Substitutions in a nanobody against a YokE-like PH domain protein

The target is a YokE-like PH domain-containing protein from Lactobacillales.

Target sequence: MGLIVQHDEIISLLKKLDIYNGDELIIYVTLKVSQPLYVRMNYLNLDNYIVQGAWLAINDNDIKILPVNQLGKLIDDVSVICQDDIDDFSIKKNLLLYTISIADLKGSVVQFRVSSKVLGNKKHHEDFLKLLNKMR

Starting nanobody, numbered sequentially along the chain: DVQLVESGGGLVQAGGSLRLSCAASGFLFAFAVLYWGRQAPGKGREWVSGISGKDGRTAYASSVKGRFTISRDNAKNTLYLQMNNLKPEDTALYYCAKVLRSQGGKVYWGQGTQVTVSS

The two are predicted to dock like this:
């Protein structure tokens, strides 16, 4: 139960890599299992089609993807998608869950599932609400 | 869910002006490529003007260039179309649209706002 990543840990990794902007909204997401492999390979540095989770750090200029292993720990392999490469970032609510869709200009689409709350991480909910409000 | 809601249409005399607004939700507005289209009675849809996300580059149909100005306010998630020197041939249902260029050109449309220009 002490395996869930905290925002300070995510921010520390982004700072270590010199890619922290200070204005990111940071949320936890899971990959949809049914997505084609090529979509997963384009946005995540994961060779596995099996569902895994990630943290998204989002601002107006880029999206940073910080994958986690099956124990919920950060994998030291961060992907950055710059605004110039993004065609869409949208959200749809399905009952109690949300789907985030990110599309690039090359035709790749990745979809994530997001719960409004994450057990053991209050800041996820705060940032998710800010993200929803930013899309109003 | 992606929503686009237009407003600001109405009846105006030729030579007059109107400003259309499109309130957007359900996506990160700053990343989106947006445009205005119109459909006159008995005619097909016509692209009017577009604006890119980050750098704000604009394009216009030749029939409106110099008279219409597209703009966006990313803080308010709102797209605008300033229409000046209106002509009766500008009479149409005006709608905003969001294009997914990478997804086979899938388009999300608003329901539109009517502009009627009297001679």
């Amino acid at each position: 139960m002490g395996l869930i990543v905290q925002h300070d840990e995510i921010i520390s990794l982004l700072k270590k890599l010199d890619i922290y902007n200070g204005d990111e909204l940071i949320i936890y997401v899971t990959l949809k299992v049914s997505q084609p492999l090529y979509v997963r390979m384009n946005y995540l540095n994961l060779d596995n089609y099996i569902v895994q989770g990630a943290w998204l750090a989002i601002n107006d200029n880029d999206i940073k993807i910080l994958p986690v292993n099956q124990l919920g720990k950060l994998i030291d392999d961060v992907s950055v998608i710059c605004q110039d490469d993004i065609d869409d970032f949208s959200i749809k609510k399905n009952l109690l869950l949300y789907t985030i869709s990110i599309a690039d200009l090359k035709g790749s689409v990745v979809q994530f599932r997001v719960s409004s709350k994450v057990l053991g991480n209050k800041k996820h909910h705060e940032d998710f609400l800010k993200l929803l409000n930013k899309m109003r | 869910d992606v929503q686009l809601v237009e407003s600001g249409g109405g009846l105006v005399q030729a030579g007059g002006s109107l400003r259309l607004s499109c309130a957007a939700s359900g996506f990160l507005f700053a990343f989106a490529v947006l445009y205005w289209g119109r459909q006159a009675p008995g005619k097909g849809r016509e692209w009017v003007s577009g604006i890119s996300g980050k750098d704000g580059r604009t394009a216009y149909a030749s029939s409106v260039k110099g008279r219409f100005t597209i703009s966006r306010d990313n803080a308010k998630n709102t797209l605008y179309l300033q229409m000046n020197n209106l002509k009766p041939e500008d009479t149409a249902l005006y709608y905003c649209a969001k294009v997914l260029r990478s997804q086979g050109g899938k388009v999300y449309w608003g329901q539109g706002t009517q502009v009627t220009v009297s001679s």

None of these binders was made or tested, so all structures and outcomes are computed predictions.

In round 1, the model suggested that changing the binder's Leu28 to Met and Phe31 to Gln severely hindered recognition of the target. In CDR1, Leu28 had rested against target Phe89 on a strand and Lys134 and Met135 on a helix, while Phe31 lay among target Asp60, Ile63, Gln83, Ile86 and Phe89. The variant could not be placed reliably. A polar glutamine may suit that largely greasy site poorly, though Met28 could share the blame.

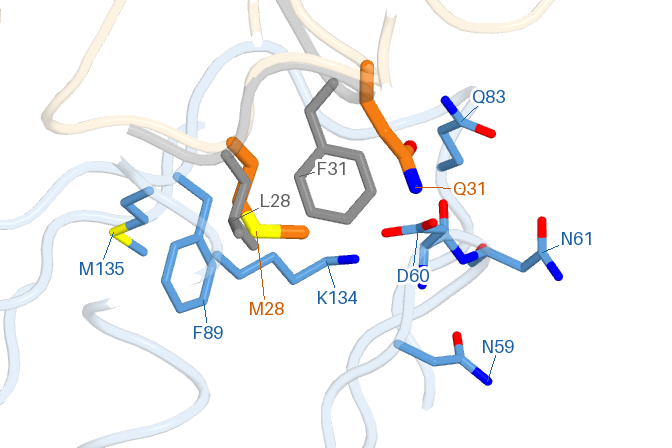
Leu28 to Met and Phe31 to Gln overlaid on the earlier pose, with old side chains gray, new ones orange and target residues, including Gln83, Phe89 and Met135, blue. Here and below, any dashes link polar atoms that lie close in one sampled model; the discussion ignores those that don't recur across predictions.

In round 2, the Phe31 to Asn variant was predicted to perform far worse than the running best, still the starting design. This change alone left no dependable binding pose. Asparagine is small and polar, and probably could not replace the ring's packing against target Ile63, Ile86 and Phe89.

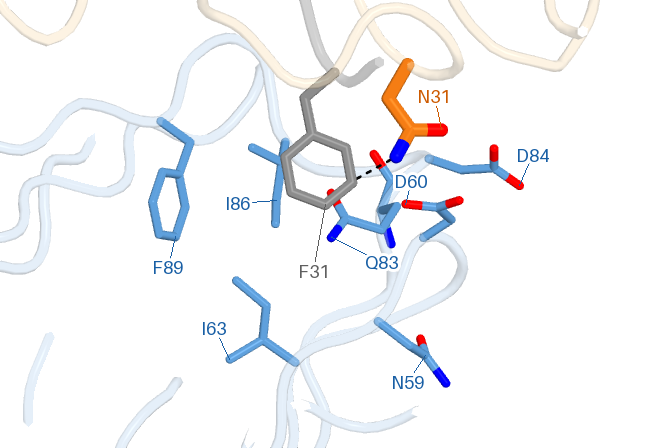
Phe31 to Asn, with target Ile63, Ile86 and Phe89.

Round 3 tried Lys54 to Phe with Leu100 to Asn, flagged as probably far looser than the running best. Lys54 in CDR2 had touched target Gln83, and Leu100 in CDR3 had leaned on target Asp88. Those modest contacts do not readily explain why the model found no convincing complex.

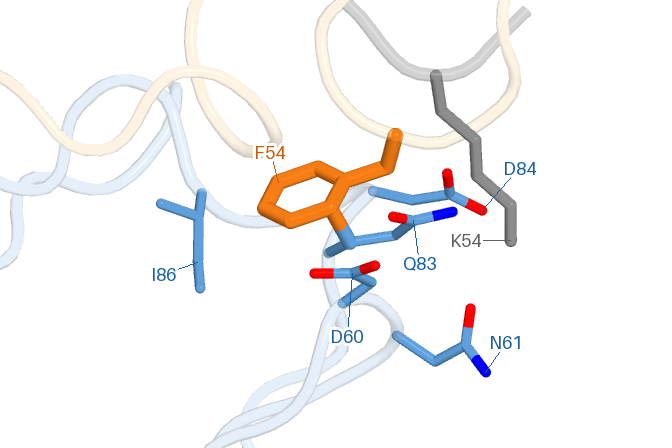
Lys54 to Phe, with target Gln83 and Asp84.

In round 4, with Phe31 to Leu and Ser102 to Arg, the modelled interaction lost much of its strength, and the pose became uncertain. Ser102 in CDR3 had hydrogen-bonded to target Asp87 and the backbone of Asp104, and touched Leu105. Arginine may be too bulky there, or leucine may fill the Phe31 site incompletely.

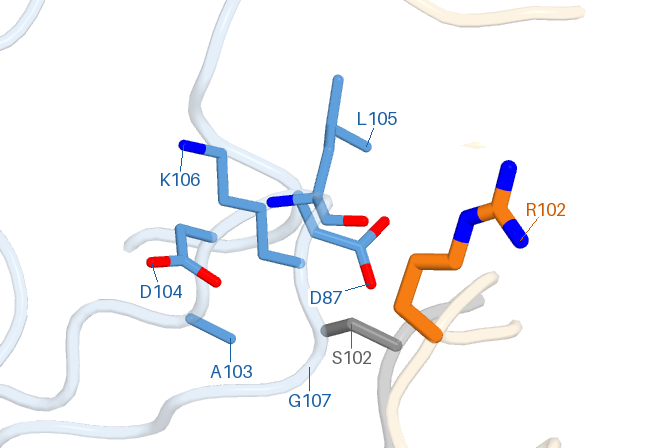
Ser102 to Arg, with target Asp87, Asp104 and Leu105.

In round 5, the model suggested that Phe27 to Gln with Leu28 to Trp greatly enhanced recognition. Gln27 lay against target Ser90, as phenylalanine had. Trp28 kept the backbone hydrogen bond with target Phe89 and the packing against Phe89 and Lys134. It gave up Met135 but reached Leu25, Ile58, Asn59 and Leu131, and hydrogen-bonded to Asp60. The larger indole appeared to fill the space between strands and helix better, while offering an NH that leucine's side chain lacks.

Elsewhere, binder Ala30 gained contact with target Asp60 and binder Phe31 with target Ile58, while binder Asn77 stopped packing against target Arg136. Both substitutions were carried forward.

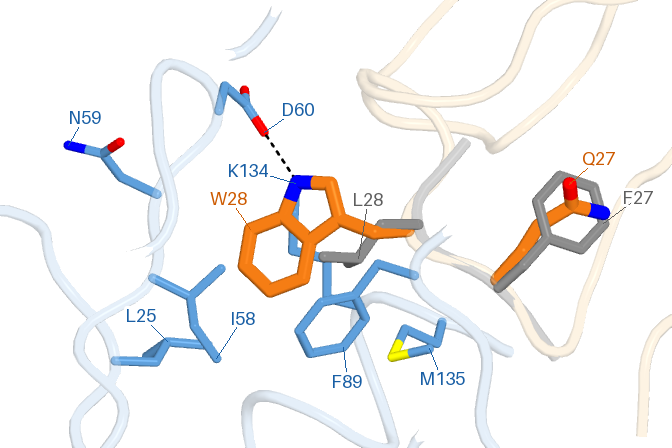
Phe27 to Gln and Leu28 to Trp, with target Leu25, Ile58, Asp60 and Phe89.

In round 6, the variant with Trp28 to Leu and Ala30 to Ser was predicted to perform far worse than the new running best. No reliable pose emerged. Leucine presumably gave up the indole's reach, although serine could also have disturbed the spot where Ala30 touched target Asp60 and bonded through its backbone to target Gln83.

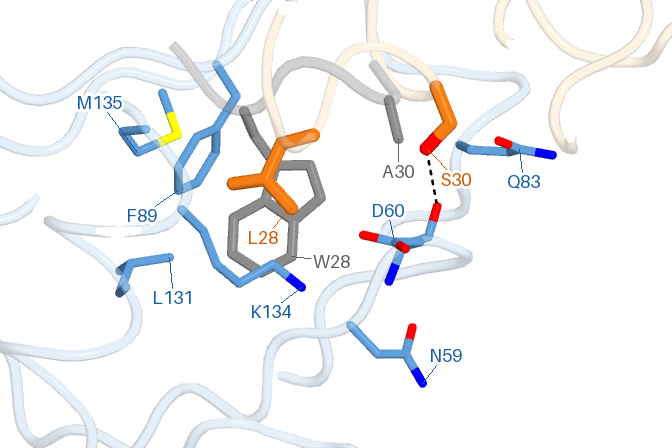
Trp28 to Leu and Ala30 to Ser, with target Asp60, Gln83 and Phe89.

Round 7 tried Ser102 to Gly, flagged as probably much looser than the running best. Serine had hydrogen-bonded to target Asp87 and Asp104 and sat against Leu105 and Gly107. Glycine removes the hydroxyl and makes a loop more flexible, and either effect might explain why this variant could not be placed with confidence.

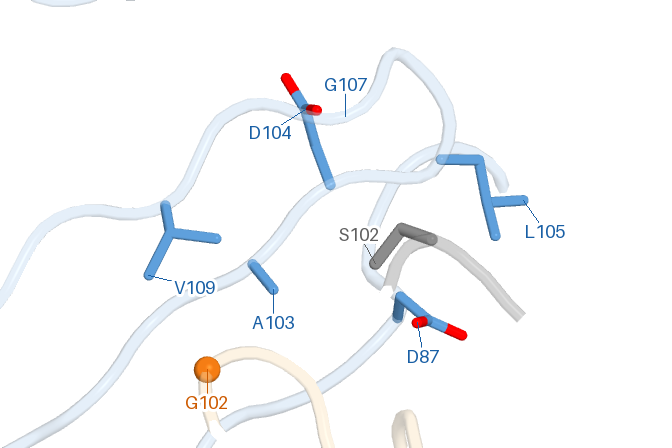
Ser102 to Gly overlaid on the earlier pose, with target Asp87, Asp104 and Leu105.

In round 8, with Trp28 to Leu alone, the predicted interaction weakened sharply against the running best and had no trustworthy pose. This separated the pair from round 5. Gln27 without the tryptophan gave no benefit, so that gain most likely came from Trp28 reaching target Leu25, Ile58, Asp60 and Leu131.

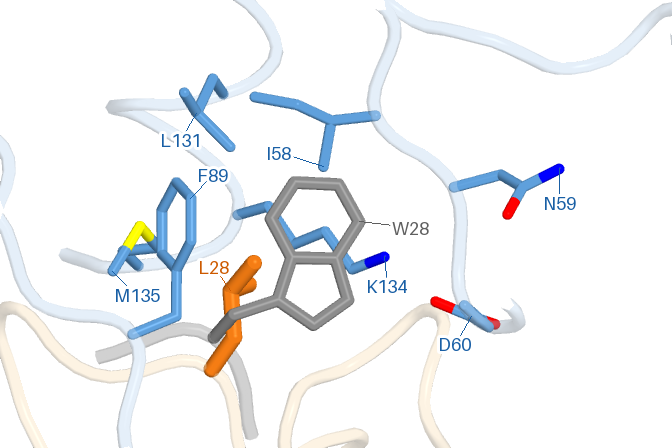
Trp28 to Leu, with target Ile58, Asp60, Phe89 and Leu131.

In round 9, the model suggested that Trp28 to Asn with Lys54 to Asn badly hindered recognition. In the running best, Lys54 touched target Gln83 and formed a salt bridge with target Asp84. The variant had no settled pose, plausibly because it lacked both that positive charge and the broad nonpolar face of the indole.

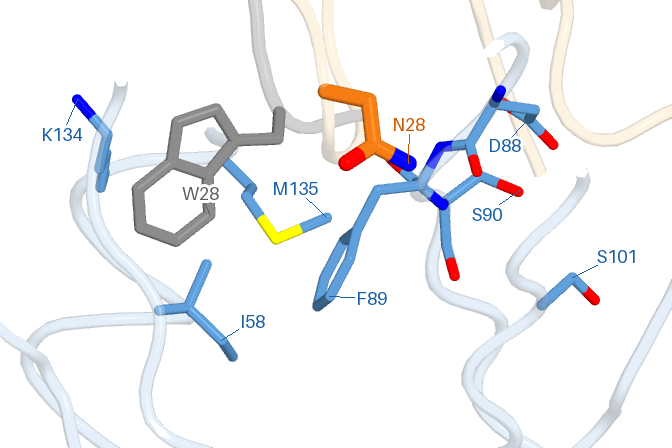
Trp28 to Asn overlaid on the earlier pose, with target Ile58, Phe89 and Lys134.

In round 10, the variant with Gly26 to His and Ser102 to Thr was predicted to fare far worse than the running best. Gly26 in CDR1 had made backbone hydrogen bonds with target Ile91 and Met135. Histidine adds a ring there, while threonine keeps serine's hydroxyl but adds a methyl group near target Asp87. Either could cause crowding, but there was no dependable structure to check.

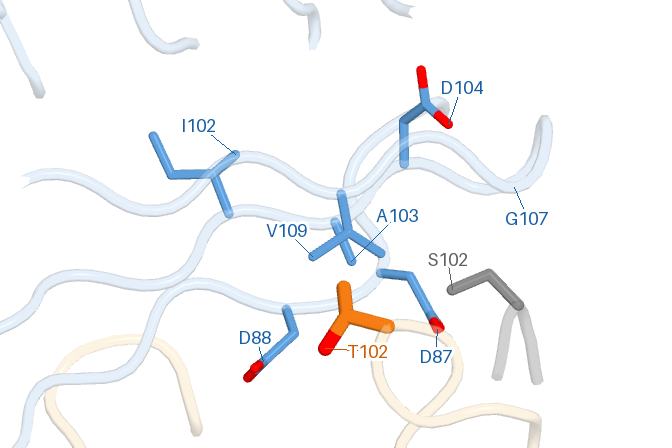
Ser102 to Thr overlaid on the earlier pose, with target Asp87, Asp104 and Gly107.

Round 11 tried Trp28 to Asp with Ser102 to Asn, flagged as probably far looser than the running best. The binder's placement was unresolved. In the old pose, aspartate would bring a negative charge among hydrophobic residues and close to target Asp60, a likely penalty. The effect of Asn102 could not be separated from it.

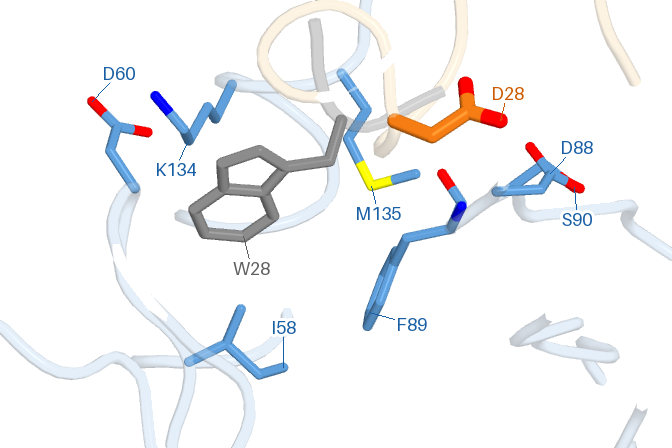
Trp28 to Asp overlaid on the earlier pose, with target Ile58, Asp60 and Phe89.

In round 12, with Gly26 to Ser and Leu100 to Pro, the computed interaction lost a great deal of strength and gave no convincing complex. Proline would replace the leucine resting on target Asp88 and restrict the backbone just before the CDR3 residues that bond to target Asp87. That is a plausible cause, though Ser26 was never tried alone.

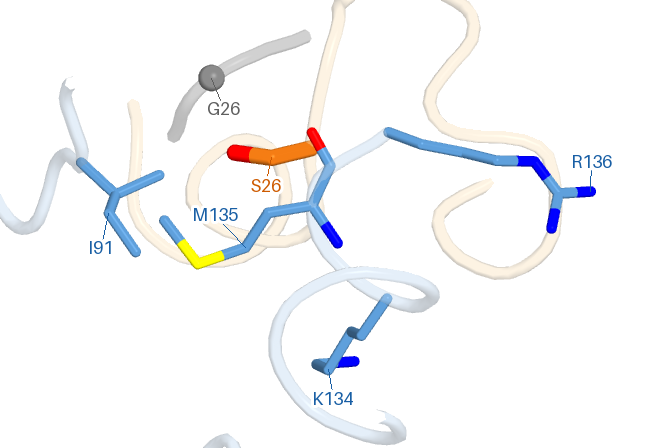
Gly26 to Ser overlaid on the earlier pose, with target Ile91 and Met135.

In round 13, the model suggested that Phe31 to Ile with Arg101 to Phe strongly hindered recognition, leaving the pose in doubt. Isoleucine is hydrophobic, but its branched shape may not replace a flat ring against target Ile63 and Phe89. Arg101 in CDR3 had bonded through its backbone to target Asp87, and losing a positive charge near that acid may also have hurt.

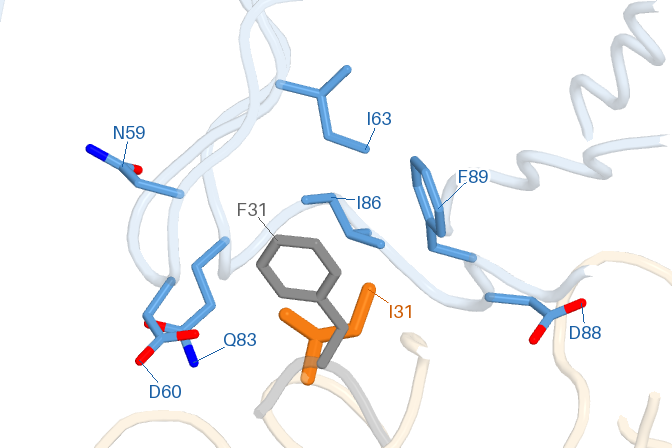
Phe31 to Ile overlaid on the earlier pose, with target Ile63, Ile86 and Phe89.

In round 14, the variant with Trp28 to Leu and Arg101 to Gln was predicted to perform far worse than the running best. It too could not be placed reliably. Since swapping the indole for leucine had done as much by itself, this said little about glutamine beside target Asp87.

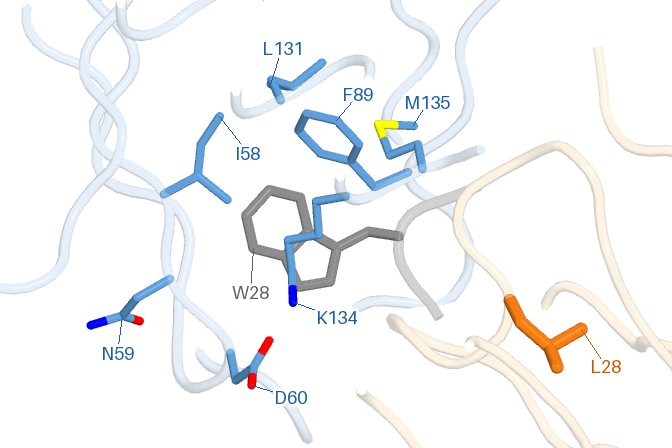
Trp28 to Leu, with target Ile58, Asn59, Asp60 and Leu131.

Round 15 tried Gly26 to Asp with Gln27 to Phe, flagged as probably tighter than the running best. Asp26 retained the backbone hydrogen bonds with target Ile91 and Met135 and added packing against Ile91. Phe27, the starting residue, lay against target Ser90 as glutamine had. The added contact, a less flexible backbone or the broader ring might each have helped, and both substitutions were carried forward.

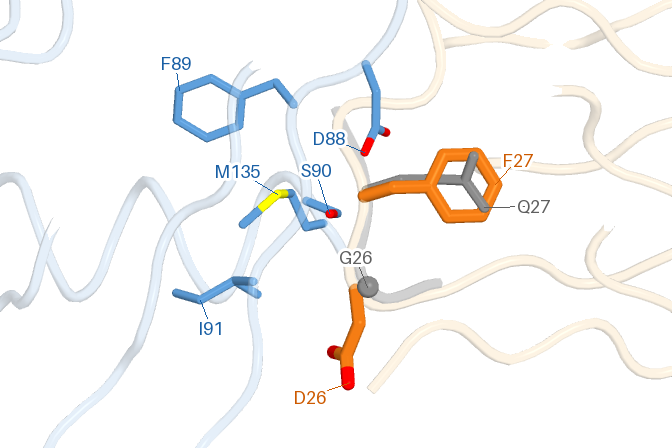
Gly26 to Asp and Gln27 to Phe, with target Ser90, Ile91 and Met135.

In round 16, with Asp26 to Gly and Arg101 to Leu, the modelled interaction was much weaker than that of the running best. Both positions kept their backbone hydrogen bonds, but Gly26 lost the packing against target Ile91, and Leu101 lost arginine's salt bridge with target Asp87. A new contact between Leu101 and target Leu105, and a hydrogen bond from the backbone of binder Gly53 to target Gln83, apparently did not compensate.

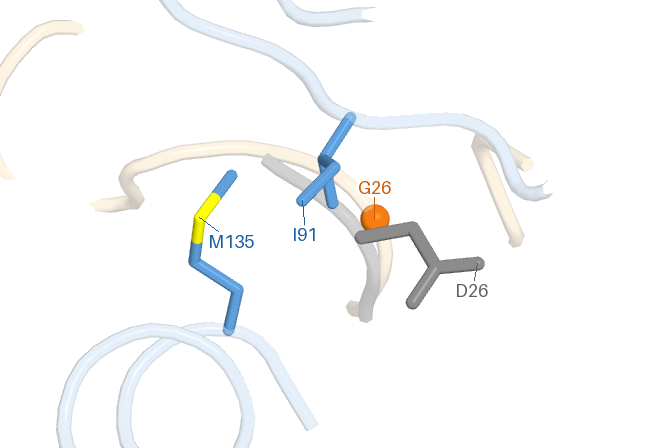
Asp26 to Gly, with target Ile91 and Met135.

In round 17, the model suggested that Ser102 to Gly enhanced recognition, and the substitution was kept. Glycine preserved the backbone hydrogen bond to target Asp87 while giving up serine's other bonds to Asp87 and Asp104 and its contact with Leu105, so the contacts do not explain the gain. The same substitution had fared far worse in round 7, on a binder differing only at positions 26 and 27. Perhaps a better anchored CDR1 allowed CDR3 to benefit from glycine's freedom.

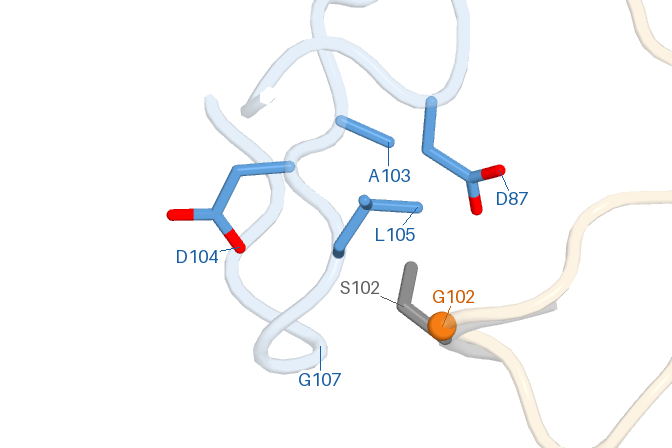
Ser102 to Gly, with target Asp87, Asp104 and Leu105.

In round 18, the variant with Trp28 to Asp and Phe31 to Ile was predicted to perform far worse than the running best. It removed both aromatic side chains that met target Phe89, and no credible pose remained, as might be expected if they form the hydrophobic core of the interface.

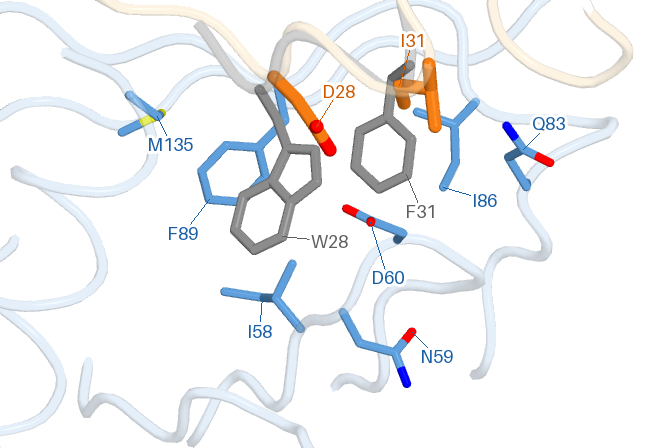
Trp28 to Asp and Phe31 to Ile overlaid on the earlier pose, with target Ile58, Asp60, Ile86 and Phe89.

The best design overall came from round 17 and was predicted to be far better than the start. It differed by Gly26 to Asp, Leu28 to Trp and Ser102 to Gly.

Final sequence: DVQLVESGGGLVQAGGSLRLSCAASDFWFAFAVLYWGRQAPGKGREWVSGISGKDGRTAYASSVKGRFTISRDNAKNTLYLQMNNLKPEDTALYYCAKVLRGQGGKVYWGQGTQVTVSS

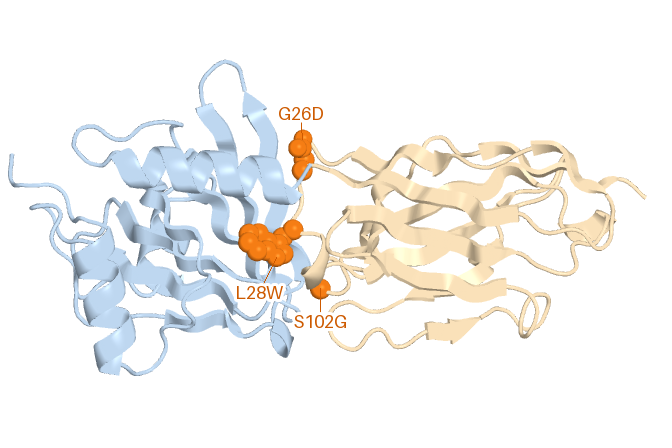
The whole final complex, with the target pale blue, the binder pale orange and the side chains that differ from the start as orange spheres.

For this target, the predictions favor a binder anchored by two aromatic residues in CDR1. Tryptophan at position 28 spans target Leu25, Ile58, Phe89 and Leu131 and hydrogen-bonds to Asp60, while phenylalanine at position 31 covers target Ile63, Ile86 and Phe89. Beside them, Asp26 and Phe27 are favored as a pair, with the backbone at binder positions 26 and 28 bonding to the target strand at Ile91 and Phe89.

In CDR3, the favored design meets target Asp87 with backbone hydrogen bonds from Arg101 and Gly102, and target Asp88 with Leu100 and a salt bridge from Lys98, which was never varied. Position 102 appears to need a small residue, with glycine preferred over serine only once Asp26 and Phe27 accompanied Trp28.

The predictions argue most clearly against smaller side chains at positions 28 and 31, whether aliphatic or polar. They also discourage enlarging position 102 or replacing binder Lys54, Leu100 or Arg101, though less firmly, because those substitutions always came with another.